A protein surface that mixes exposed hydrophobic side chains with acidic and basic ones poses a chemical problem: a binder must cover the greasy patches while compensating each charge it takes out of water. Our target, a HipA N-terminal subdomain 1 domain-containing protein from Kosmotogaceae, presents such a site to an antibody Fv.

Target: MRKAVLYYRAEPDRKIPIGFLVFDGKHYSFEYDETALKNSETSSLIDILPFSRQTVTYSNKLFPFFSRRLPDKKRRDYHTILDRFGIRNNAELELLFVNNGRLPTDNFEITEIR

Starting design: VH: DVQLQESGPSLVKPSQTLSLTCSVTGDLISNFPSSWIRKFPGNRLEYMGYVFGKKMIDYNPSLKSRISITRDTSKNQYYLDLNSVTTEDTATYYCANRNDGYWGQGTLVTVSA VL: DIVLTQSPATLSVTPGNSVSLSCRASQSIEFRVHWYQQKSHESPRLLIKYATILASGIPSRFRGRGRGTRFRLSINSVETEDFGMYFCQQSYSDPLTFGGGTKLEIK

Co-folded model of the target and the binder:
């Protein structure tokens, strides 16, 4: 069972939990943090995210919101990237965690619960 | 800077409930997995469990029937309750931010008749 | 439960020399090992996460390596502030478990 927190960086030194990504070995699930749903600062952010506010969202594949943060599998150096980090299994999820899934275009980050 | 500080009794009698408080400054407990870890005599560490949000709770199976981790976000504190203690529960208890690796200084709890 | 075996139990070193601490897992944990330091009278602190990644604020003389069942923590040119206990911890499978520790002491 792999668990991670989706954070939003509201300030350079302040991040707010938004929800939880879980992988049970076969399926992914995402569910919002209840405090984030009620918090006025984060509630409008949640309106633009592709997950259900009221129920757990399930998928057989890593959700596009997360997978878009990963290096393209067709890159010439893709397997070199995996080898540098010692990744042999669950490549998408592990790549997501090594840089906290950050993109220069938004303030989201993903932190695994270790 | 994030700081965690354990507080509570240093002596508990067998069969009673061990209750500890973790007070946190520098961050909100709602922002991280709030955990408890204990160190037995002889330096053996045992992960006890964590709480994060209302639904993310996980306890070490060896303690599952006896342990409760709760929190009060208005006080920025979280709590350990360990029921039905024995002398084997004598240990130094640490609260910790599970993800960022910040631990409290620890508090020694002795279980003795 | 996954057992982590650390060796040696005690390691004596003269400051300025380099050392390597071992952690062996009872089964493959891939790269999901983390290292903590606990100095006398101080809180434990995270040194290395995911086998090789330095935690924030940790000096570059610390280096982690390994994958599968065998992991090492290296300290290049040990400083007097480095003496204390070192623990490995796995996050591959519940329950999370720790190694028995290695005491690094002055020779």
């Amino acid at each position: 069972m792999r668990k991670a927190v989706l954070y939003y960086r509201a300030e350079p030194d302040r991040k707010i939990p938004i929800g939880f990504l879980v992988f049970d070995g076969k399926h992914y699930s995402f569910e919002y943090d209840e405090t984030a749903l009620k918090n006025s600062e984060t509630s409008s952010l949640i309106d633009i995210l592709p997950f259900s506010r009221q129920t757990v969202t399930y998928s057989n594949k890593l959700f596009p919101f997360f997978s878009r943060r990963l290096p393209d599998k067709k890159r010439r150096d893709y397997h070199t990237i995996l080898d540098r980090f010692g990744i042999r299994n669950n490549a998408e999820l592990e790549l997501l965690f090594v840089n906290n899934g950050r993109l220069p275009t938004d303030n989201f980050e993903i932190t695994e619960i270790r | 800077d994030v700081q965690l500080q354990e507080s509570g009794p240093s002596l508990v009698k067998p069969s009673q409930t061990l209750s500890l408080t973790c007070s946190v400054t520098g961050d909100l407990i709602s922002n991280f997995p709030s955990s408890w870890i204990r160190k037995f005599p002889g330096n053996r560490l045992e992960y006890m469990g964590y709480v994060f949000g209302k639904k993310m709770i996980d306890y070490n199976p060896s303690l599952k029937s006896r342990i409760s981790i709760t929190r009060d976000t208005s006080k920025n504190q979280y709590y350990l309750d360990l029921n039905s203690v024995t002398t084997e529960d004598t240990a130094t208890y640490y609260c910790a931010n599970r993800n960022d690796g910040y631990w409290g200084q620890g508090t020694l709890v002795t279980v003795s008749a | 439960d996954i057992v982590l075996t650390q060796s040696p139990a005690t390691l004596s070193v003269t400051p300025g020399n380099s050392v390597s601490l071992s952690c062996r897992a009872s089964q493959s944990i891939e790269f999901r090992v983390h290292w903590y330091q606990q100095k006398s009278h101080e809180s434990p602190r995270l040194l290395i996460k995911y086998a090789t990644i330095l935690a924030s604020g940790i000096p570059s003389r610390f280096r982690g390596r390994g994958r599968g069942t065998r992991f090492r923590l290296s300290i290049n040119s040990v400083e007097t502030e480095d003496f204390g206990m070192y623990f490995c911890q796995q996050s591959y499978s519940d329950p999370l478990t720790f190694g028995g520790g290695t005491k690094l002491e002055i020779k």

All structures and outcomes here are computed, and none has been checked by experiment. Numbering runs sequentially along each chain rather than following an antibody scheme. Binder residues are marked VH or VL, and unmarked residues belong to the target.

## Variant 1: VL Q89E/D94Y

In CDR-L3, VL Gln89 grazes the target's last residue, Arg114, while VL Asp94 has no lasting contact. Given these replacements, the model would expect improved binding.

VL Glu89 remains peripheral, but VL Tyr94 hydrogen-bonds to the Arg114 backbone, and VL Tyr36 gains a bond to the same residue. Firmer anchoring of this terminus probably helps, and both replacements are kept.

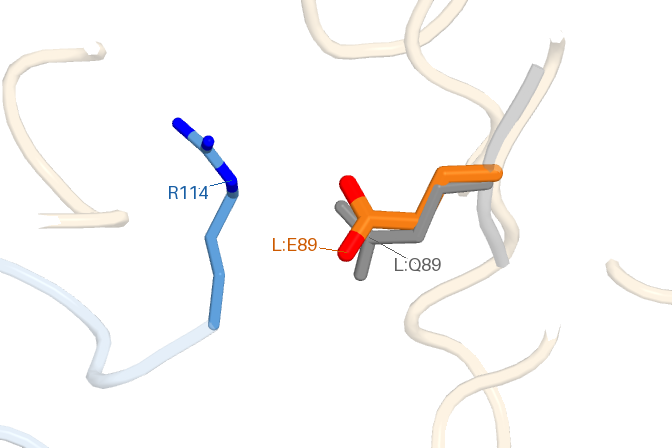
VL Q89E beside Arg114, with the old side chain gray, the new one orange and the target blue. In every panel, a dashed line is a polar contact in that particular model; the text counts only contacts that most of the models share.

## Variant 2: VH N31I/Y50P/I57R

The VH Asn31 backbone bonds to Tyr7, VH Tyr50 rests on Ile113, and VH Ile57 brushes Lys3. This variant is thought to be far less able to bind than the best design so far.

It cannot be placed reliably, so contacts offer no explanation, although proline may distort the start of CDR-H2. We discard it.

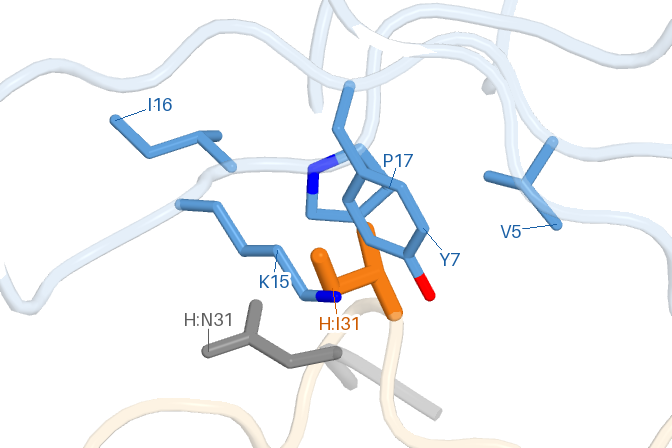
VH N31I, overlaid on the earlier pose, near Tyr7 and Pro17.

## Variant 3: VH I57Y and VL R32K

VH Ile57 hardly reaches Lys3, while VL Arg32 forms salt bridges with Glu94 and Glu112, close to Arg2. It would seem that these replacements leave predicted affinity about where it was.

VH Tyr57 gains a backbone hydrogen bond to Lys3, but VL Lys32 bridges only to Glu94. Gain and loss may cancel, and neither replacement is kept.

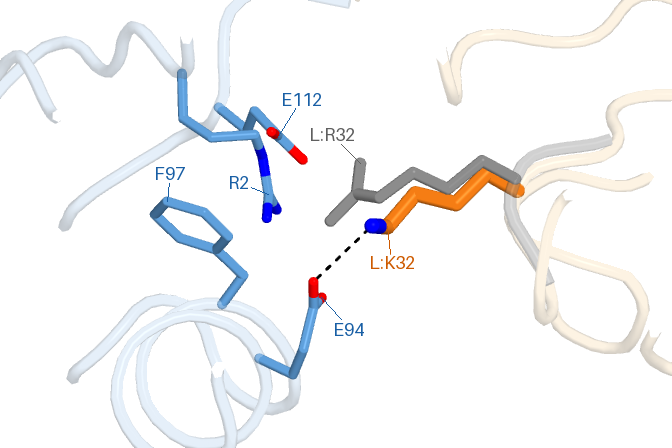
VL R32K among Arg2, Glu94 and Glu112.

## Variant 4: VH R98K and VL Y50F/L96R

VH Arg98 hydrogen-bonds to Arg114, against which VL Tyr50 and VL Leu96 both lie. The tyrosine also bonds to Glu112. With the binder so modified, its computed affinity falls.

VL Arg96 bonds to the Arg114 backbone, but VH Lys98 disengages and VL Phe50, lacking a hydroxyl, loses the Glu112 bond. These losses may outweigh the gain, and the set is dropped.

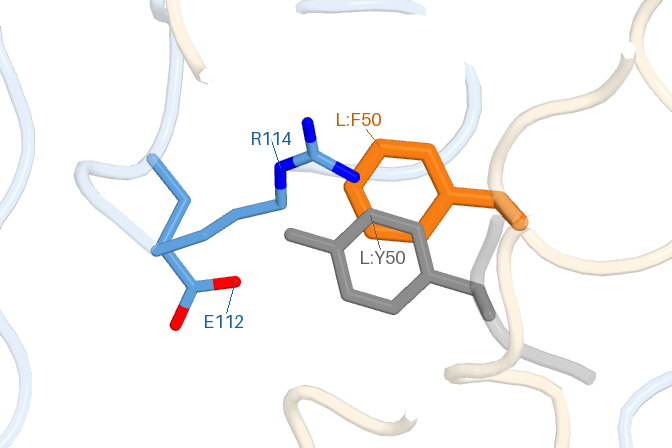
VL Y50F beside Glu112 and Arg114.

## Variant 5: VH S30A/P33K/K54R

VH Ser30 skims Pro17, VH Pro33 sits against Ile113, and VH Lys54 pairs with Glu34. With these replacements, the binder is predicted to grip the target far worse.

No dependable pose emerges. A charged lysine may suit hydrophobic Ile113 poorly, but that is conjecture. Nothing is retained.

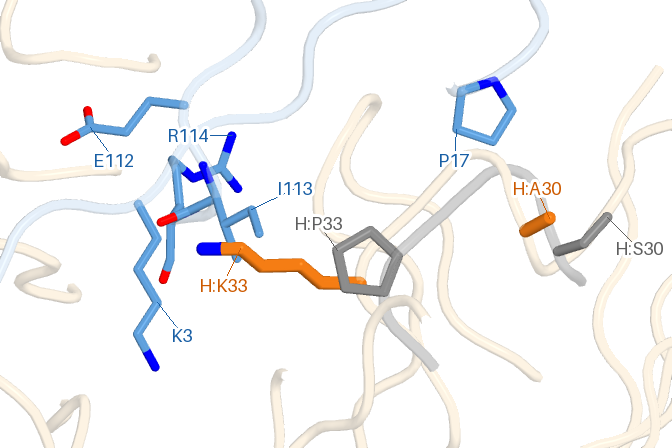
VH S30A/P33K, overlaid on the earlier pose, near Pro17 and Ile113.

## Variant 6: VH R98N and VL F31T/L96R

VH Arg98 and VL Leu96 both engage Arg114, while VL Phe31 covers Ile87 and Glu94. Given these changes, modelled binding rises.

VH Asn98 makes only glancing contact, VL Thr31 meets Gly86, and VL Arg96 bonds to the Arg114 backbone despite their like charges. Elsewhere, VH Asp58 gains a salt bridge to Lys3, and VL Tyr50 reaches Phe97. One arginine may be taking over from the other, though variant 4 shows that VL L96R does not guarantee a gain. All three go forward.

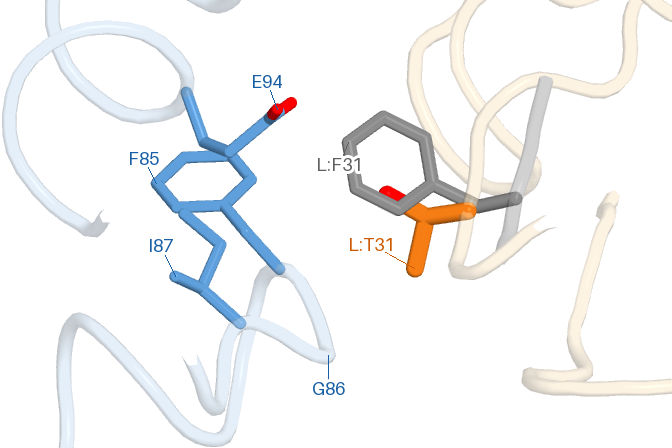
VL F31T near Gly86, Ile87 and Glu94.

## Variant 7: VL H34L/S91N

VL His34 and VL Ser91 both press against Arg114, and the histidine hydrogen-bonds to it. Given this pair, the model would expect greatly diminished binding.

VL Asn91 stays in contact, but VL Leu34 does not, and VH Asn99 loses its bonds to Arg114. The pocket around that residue is probably disrupted, and we keep neither change.

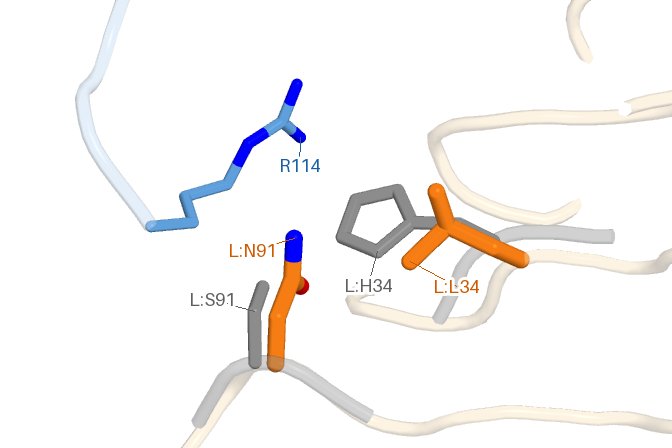
VL H34L/S91N around Arg114.

## Variant 8: VH M56Q and VL R32S

VH Met56 lies across Lys3 and Phe20, while VL Arg32 touches the similarly charged Arg2. This variant is predicted to leave the binder less able to bind.

VH Gln56 still meets Phe20 and hydrogen-bonds to Lys3, and VL Ser32 bonds to Arg2. A polar amide may cover Phe20 less well than methionine, though its effect is not isolated. Both are set aside.

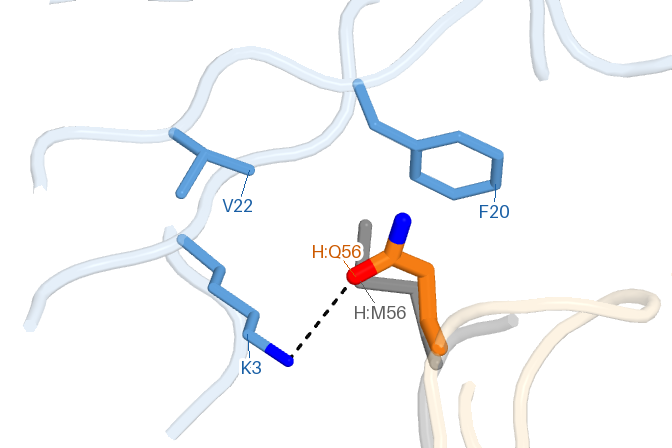
VH M56Q beside Lys3, Phe20 and Val22.

## Variant 9: VH I57L and VL S91R

VH Ile57 lies just within reach of Lys3, and VL Ser91 nestles against Arg114. It would seem that this pair leaves predicted affinity much lower.

VH Leu57 remains marginal, while VL Arg91 scarcely meets Arg114. The binder shifts, losing hydrogen bonds from VH Asn99. A long cation probably crowds and repels Arg114, and the variant is dropped.

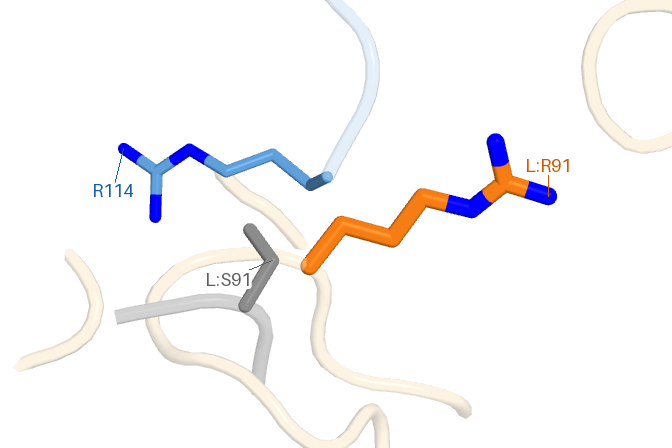
VL S91R beside Arg114.

## Variant 10: VH Y50F and VL Y92G/R96L

VH Tyr50 contacts Ile113, VL Tyr92 has no stable partner, and VL Arg96 bonds to the Arg114 backbone. Through these replacements, computed affinity falls.

VH Phe50 preserves the packing and VL Gly92 remains unengaged. VL Leu96 touches Arg114 without bonding to it, and VL His34 loses its bond too. Weaker polar anchoring is a plausible cause, and the best design so far stands.

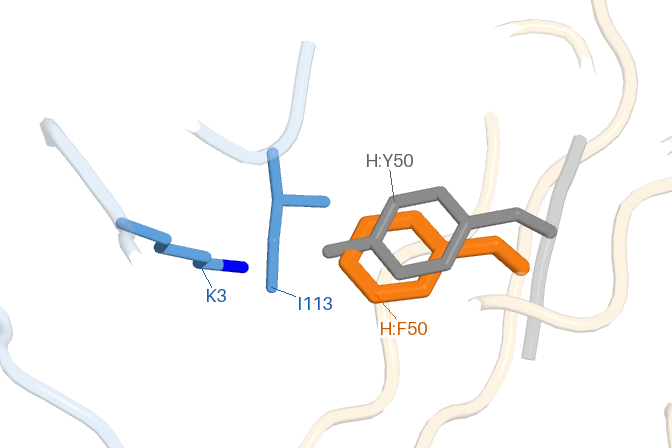
VH Y50F near Lys3 and Ile113.

## Variant 11: VH N31L/N98D and VL T31S

VH Asn31 engages Tyr7 and Pro17, VH Asn98 grazes Ile113 and Arg114, and VL Thr31 rests on Gly86. With these changes, the binder is expected to grip far worse.

VH Leu31 keeps those contacts and VH Asp98 adds a backbone bond to Arg114, but VL Ser31 nearly loses Gly86. VH Asn99 also loosens its hold on Arg114, which may contribute. None is kept.

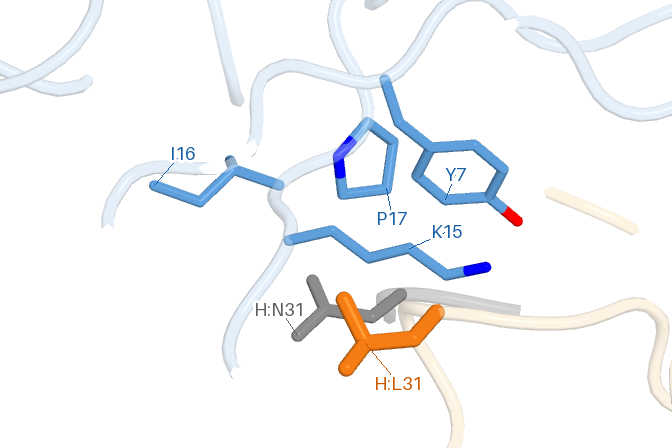
VH N31L beside Tyr7 and Pro17.

## Variant 12: VH Y50E/F52Y and VL T31P

VH Tyr50 and VH Phe52 together cover Val5, Pro17, Phe20 and Ile113, while VL Thr31 touches Gly86. Given these replacements, predicted binding drops sharply.

The pose is too uncertain to interpret, although burying glutamate against a hydrophobic patch would probably be costly. We discard the set.

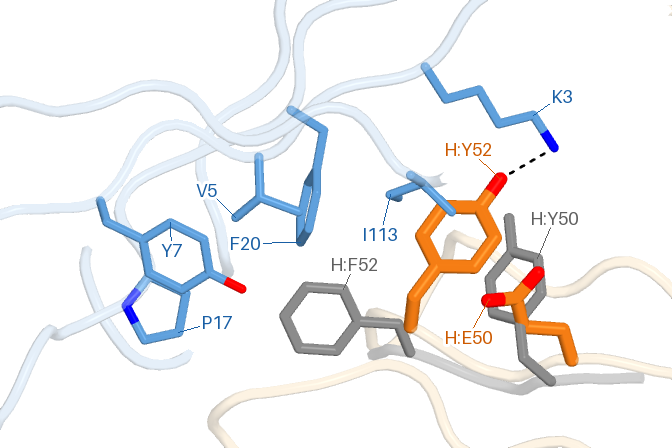
VH Y50E/F52Y near Val5, Pro17, Phe20 and Ile113.

## Variant 13: VL E30I/T31I/R32S

In CDR-L1, VL Glu30 sits near Glu94, VL Thr31 on Gly86, and VL Arg32 against Arg2. Given this rewritten loop, the model would expect improved binding.

VL Ile30 now leans on Glu94, VL Ile31 spans Gly86, Ile87 and Glu94, and VL Ser32 hydrogen-bonds to Arg2. Trading like-charge repulsion for packing and a neutral bond probably explains the gain. VL R32S also appeared in variant 8, a reminder that a losing combination does not condemn each member. All three are carried forward.

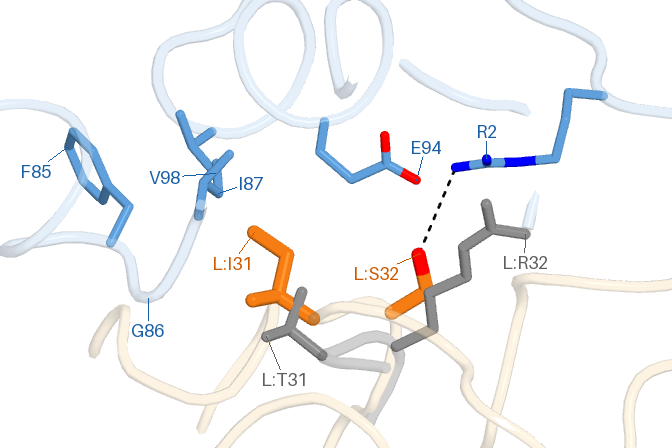
VL T31I/R32S among Arg2, Gly86, Ile87 and Glu94.

## Variant 14: VH F52Y and VL Y50R/Y92H

VH Phe52 covers Val5, Pro17 and Phe20. VL Tyr50 lies on Phe97 and Val98 and bonds to Glu112, while VL Tyr92 brushes Arg2 and Glu94. This variant is predicted to be far less able to bind.

VH Tyr52 exchanges Pro17 packing for a bond to Tyr7, and VL His92 stays peripheral. VL Arg50 bridges to Glu112 but approaches Arg2, which loses its bond to VL Ser32. Repulsion and lost packing may outweigh the new bonds, and nothing is retained.

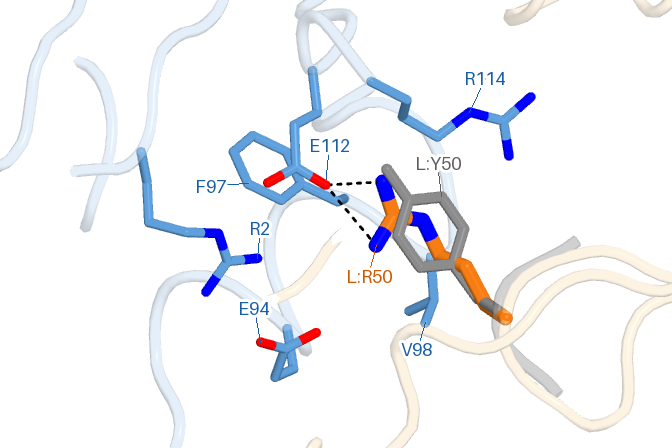
VL Y50R near Arg2, Phe97, Val98 and Glu112.

## Variant 15: VH N31T/P33T and VL S32Y

VH Asn31 meets Tyr7 and Pro17, VH Pro33 touches Ile113, and VL Ser32 bonds to Arg2. It would seem that these replacements leave modelled affinity much lower.

VH Thr31 loses Pro17, VH Thr33 hardly reaches Ile113, and VL Tyr32 bonds to Glu94 instead of Arg2. The binder shifts and CDR-H3 loses bonds to Arg114, perhaps because of the bulkier tyrosine or the altered CDR-H1. The set is dropped.

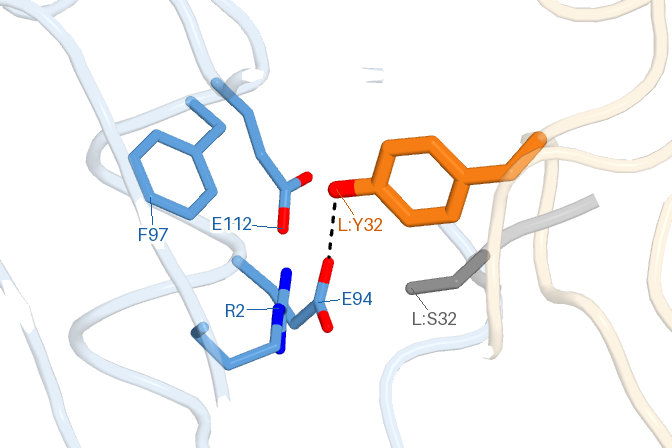
VL S32Y among Arg2, Glu94 and Glu112.

## Variant 16: VH F52W and VL I30R/H34D

VH Phe52 covers Val5, Pro17 and Phe20, VL Ile30 touches Glu94, and VL His34 flanks Arg114. With the binder so modified, computed affinity holds roughly steady.

VH Trp52 additionally reaches Tyr7 and Ile113, VL Arg30 bridges to Glu94, and VL Asp34 bridges to Arg114. However, VL Arg30 nears Arg2, VH Pro33 loses Ile113, and VH Lys54 loses its salt bridge. These effects may balance, and the best design so far is unchanged.

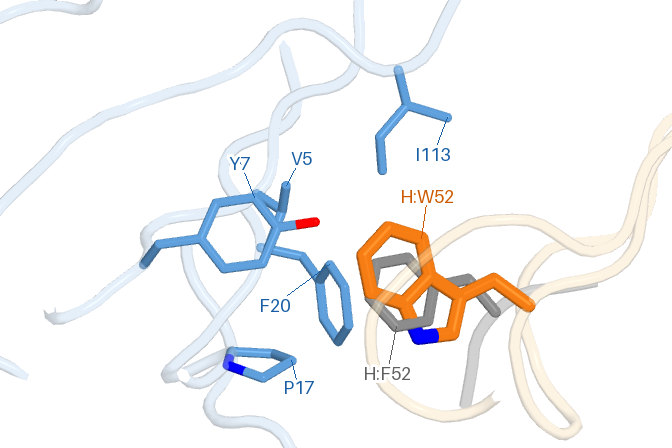
VH F52W against Val5, Tyr7, Pro17, Phe20 and Ile113.

## Variant 17: VH P33Y/D58W and VL I31W

VH Pro33 contacts Ile113, VH Asp58 pairs with Lys3, and VL Ile31 fits against Gly86, Ile87 and Glu94. With these aromatics, the binder is predicted to grip far worse.

There is no trustworthy pose to inspect, but the large rings may overfill the interface, and tryptophan cannot form the salt bridge. None is kept.

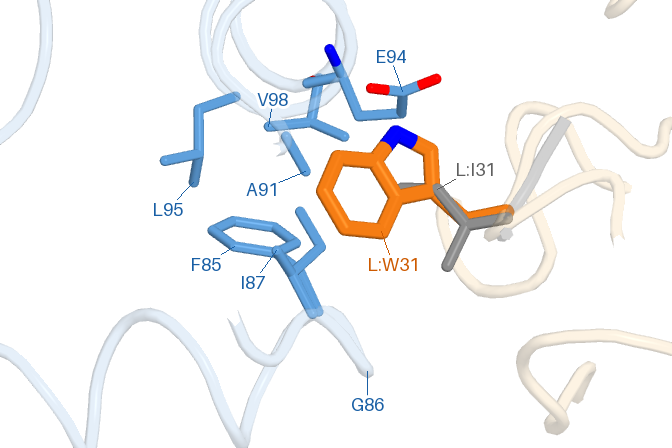
VL I31W, overlaid on the earlier pose, near Gly86, Ile87 and Glu94.

## Variant 18: VH N31L and VL Y50W

VH Asn31 engages Tyr7 and Pro17, while VL Tyr50 covers Phe97 and Val98 and bonds to Glu112. Given this pair, expected binding drops steeply.

VH Leu31 preserves its contacts, whereas VL Trp50 touches Glu112 without a hydrogen bond. Bonds from VH Asn99 to Arg114 and VL Ser32 to Arg2 also disappear. The larger ring may be responsible, but VH N31L accompanied a steep drop in variant 11 too. Both are discarded.

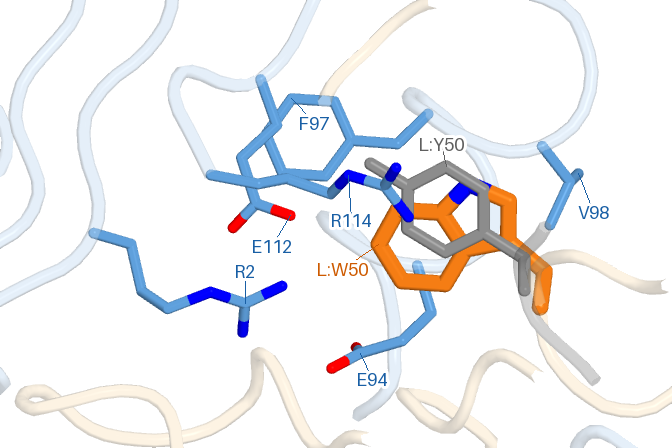
VL Y50W near Phe97, Val98 and Glu112.

## What the predictions favor

The overall best is variant 13, which carries VH R98N and VL E30I/F31I/R32S/Q89E/D94Y/L96R. Its interface is modelled with confidence, and it is predicted to bind far better than the starting design.

Final design: VH: DVQLQESGPSLVKPSQTLSLTCSVTGDLISNFPSSWIRKFPGNRLEYMGYVFGKKMIDYNPSLKSRISITRDTSKNQYYLDLNSVTTEDTATYYCANNNDGYWGQGTLVTVSA VL: DIVLTQSPATLSVTPGNSVSLSCRASQSIIISVHWYQQKSHESPRLLIKYATILASGIPSRFRGRGRGTRFRLSINSVETEDFGMYFCEQSYSYPRTFGGGTKLEIK

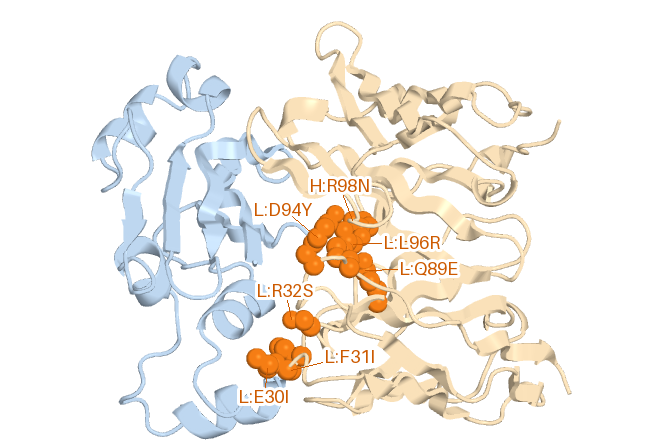
The final complex, with the target pale blue, the binder pale orange and the side chains that differ from the start as orange spheres.

Because replacements came in groups, preferences at single positions are inferences. The predictions favor enclosing Arg114, with hydrogen bonds from VH Asn98, VH Asn99 and VL Arg96, a small serine at VL 91, and a polar residue at VL 34. They also favor hydrophobic cover for Val5, Pro17, Phe20 and Ile113, supplied by VH Pro33, aromatics at VH 50 and 52, and VH Met56. Around that patch, VH Asn31 is best left alone, while VH Lys54, VH Lys55 and VH Asp58 pair with Glu34, Glu31 and Lys3.

Where Arg2 and Glu94 lie close together, the favored CDR-L1 is uncharged, with isoleucines at VL 30 and 31 and serine at VL 32. Tyrosine suits VL 50, offering a ring for Phe97 and Val98 and a hydroxyl for Glu112. The predictions argue against charges at VH 33 or 50, bulk at VL 91, and any new contact bought by loosening the hold on Arg114.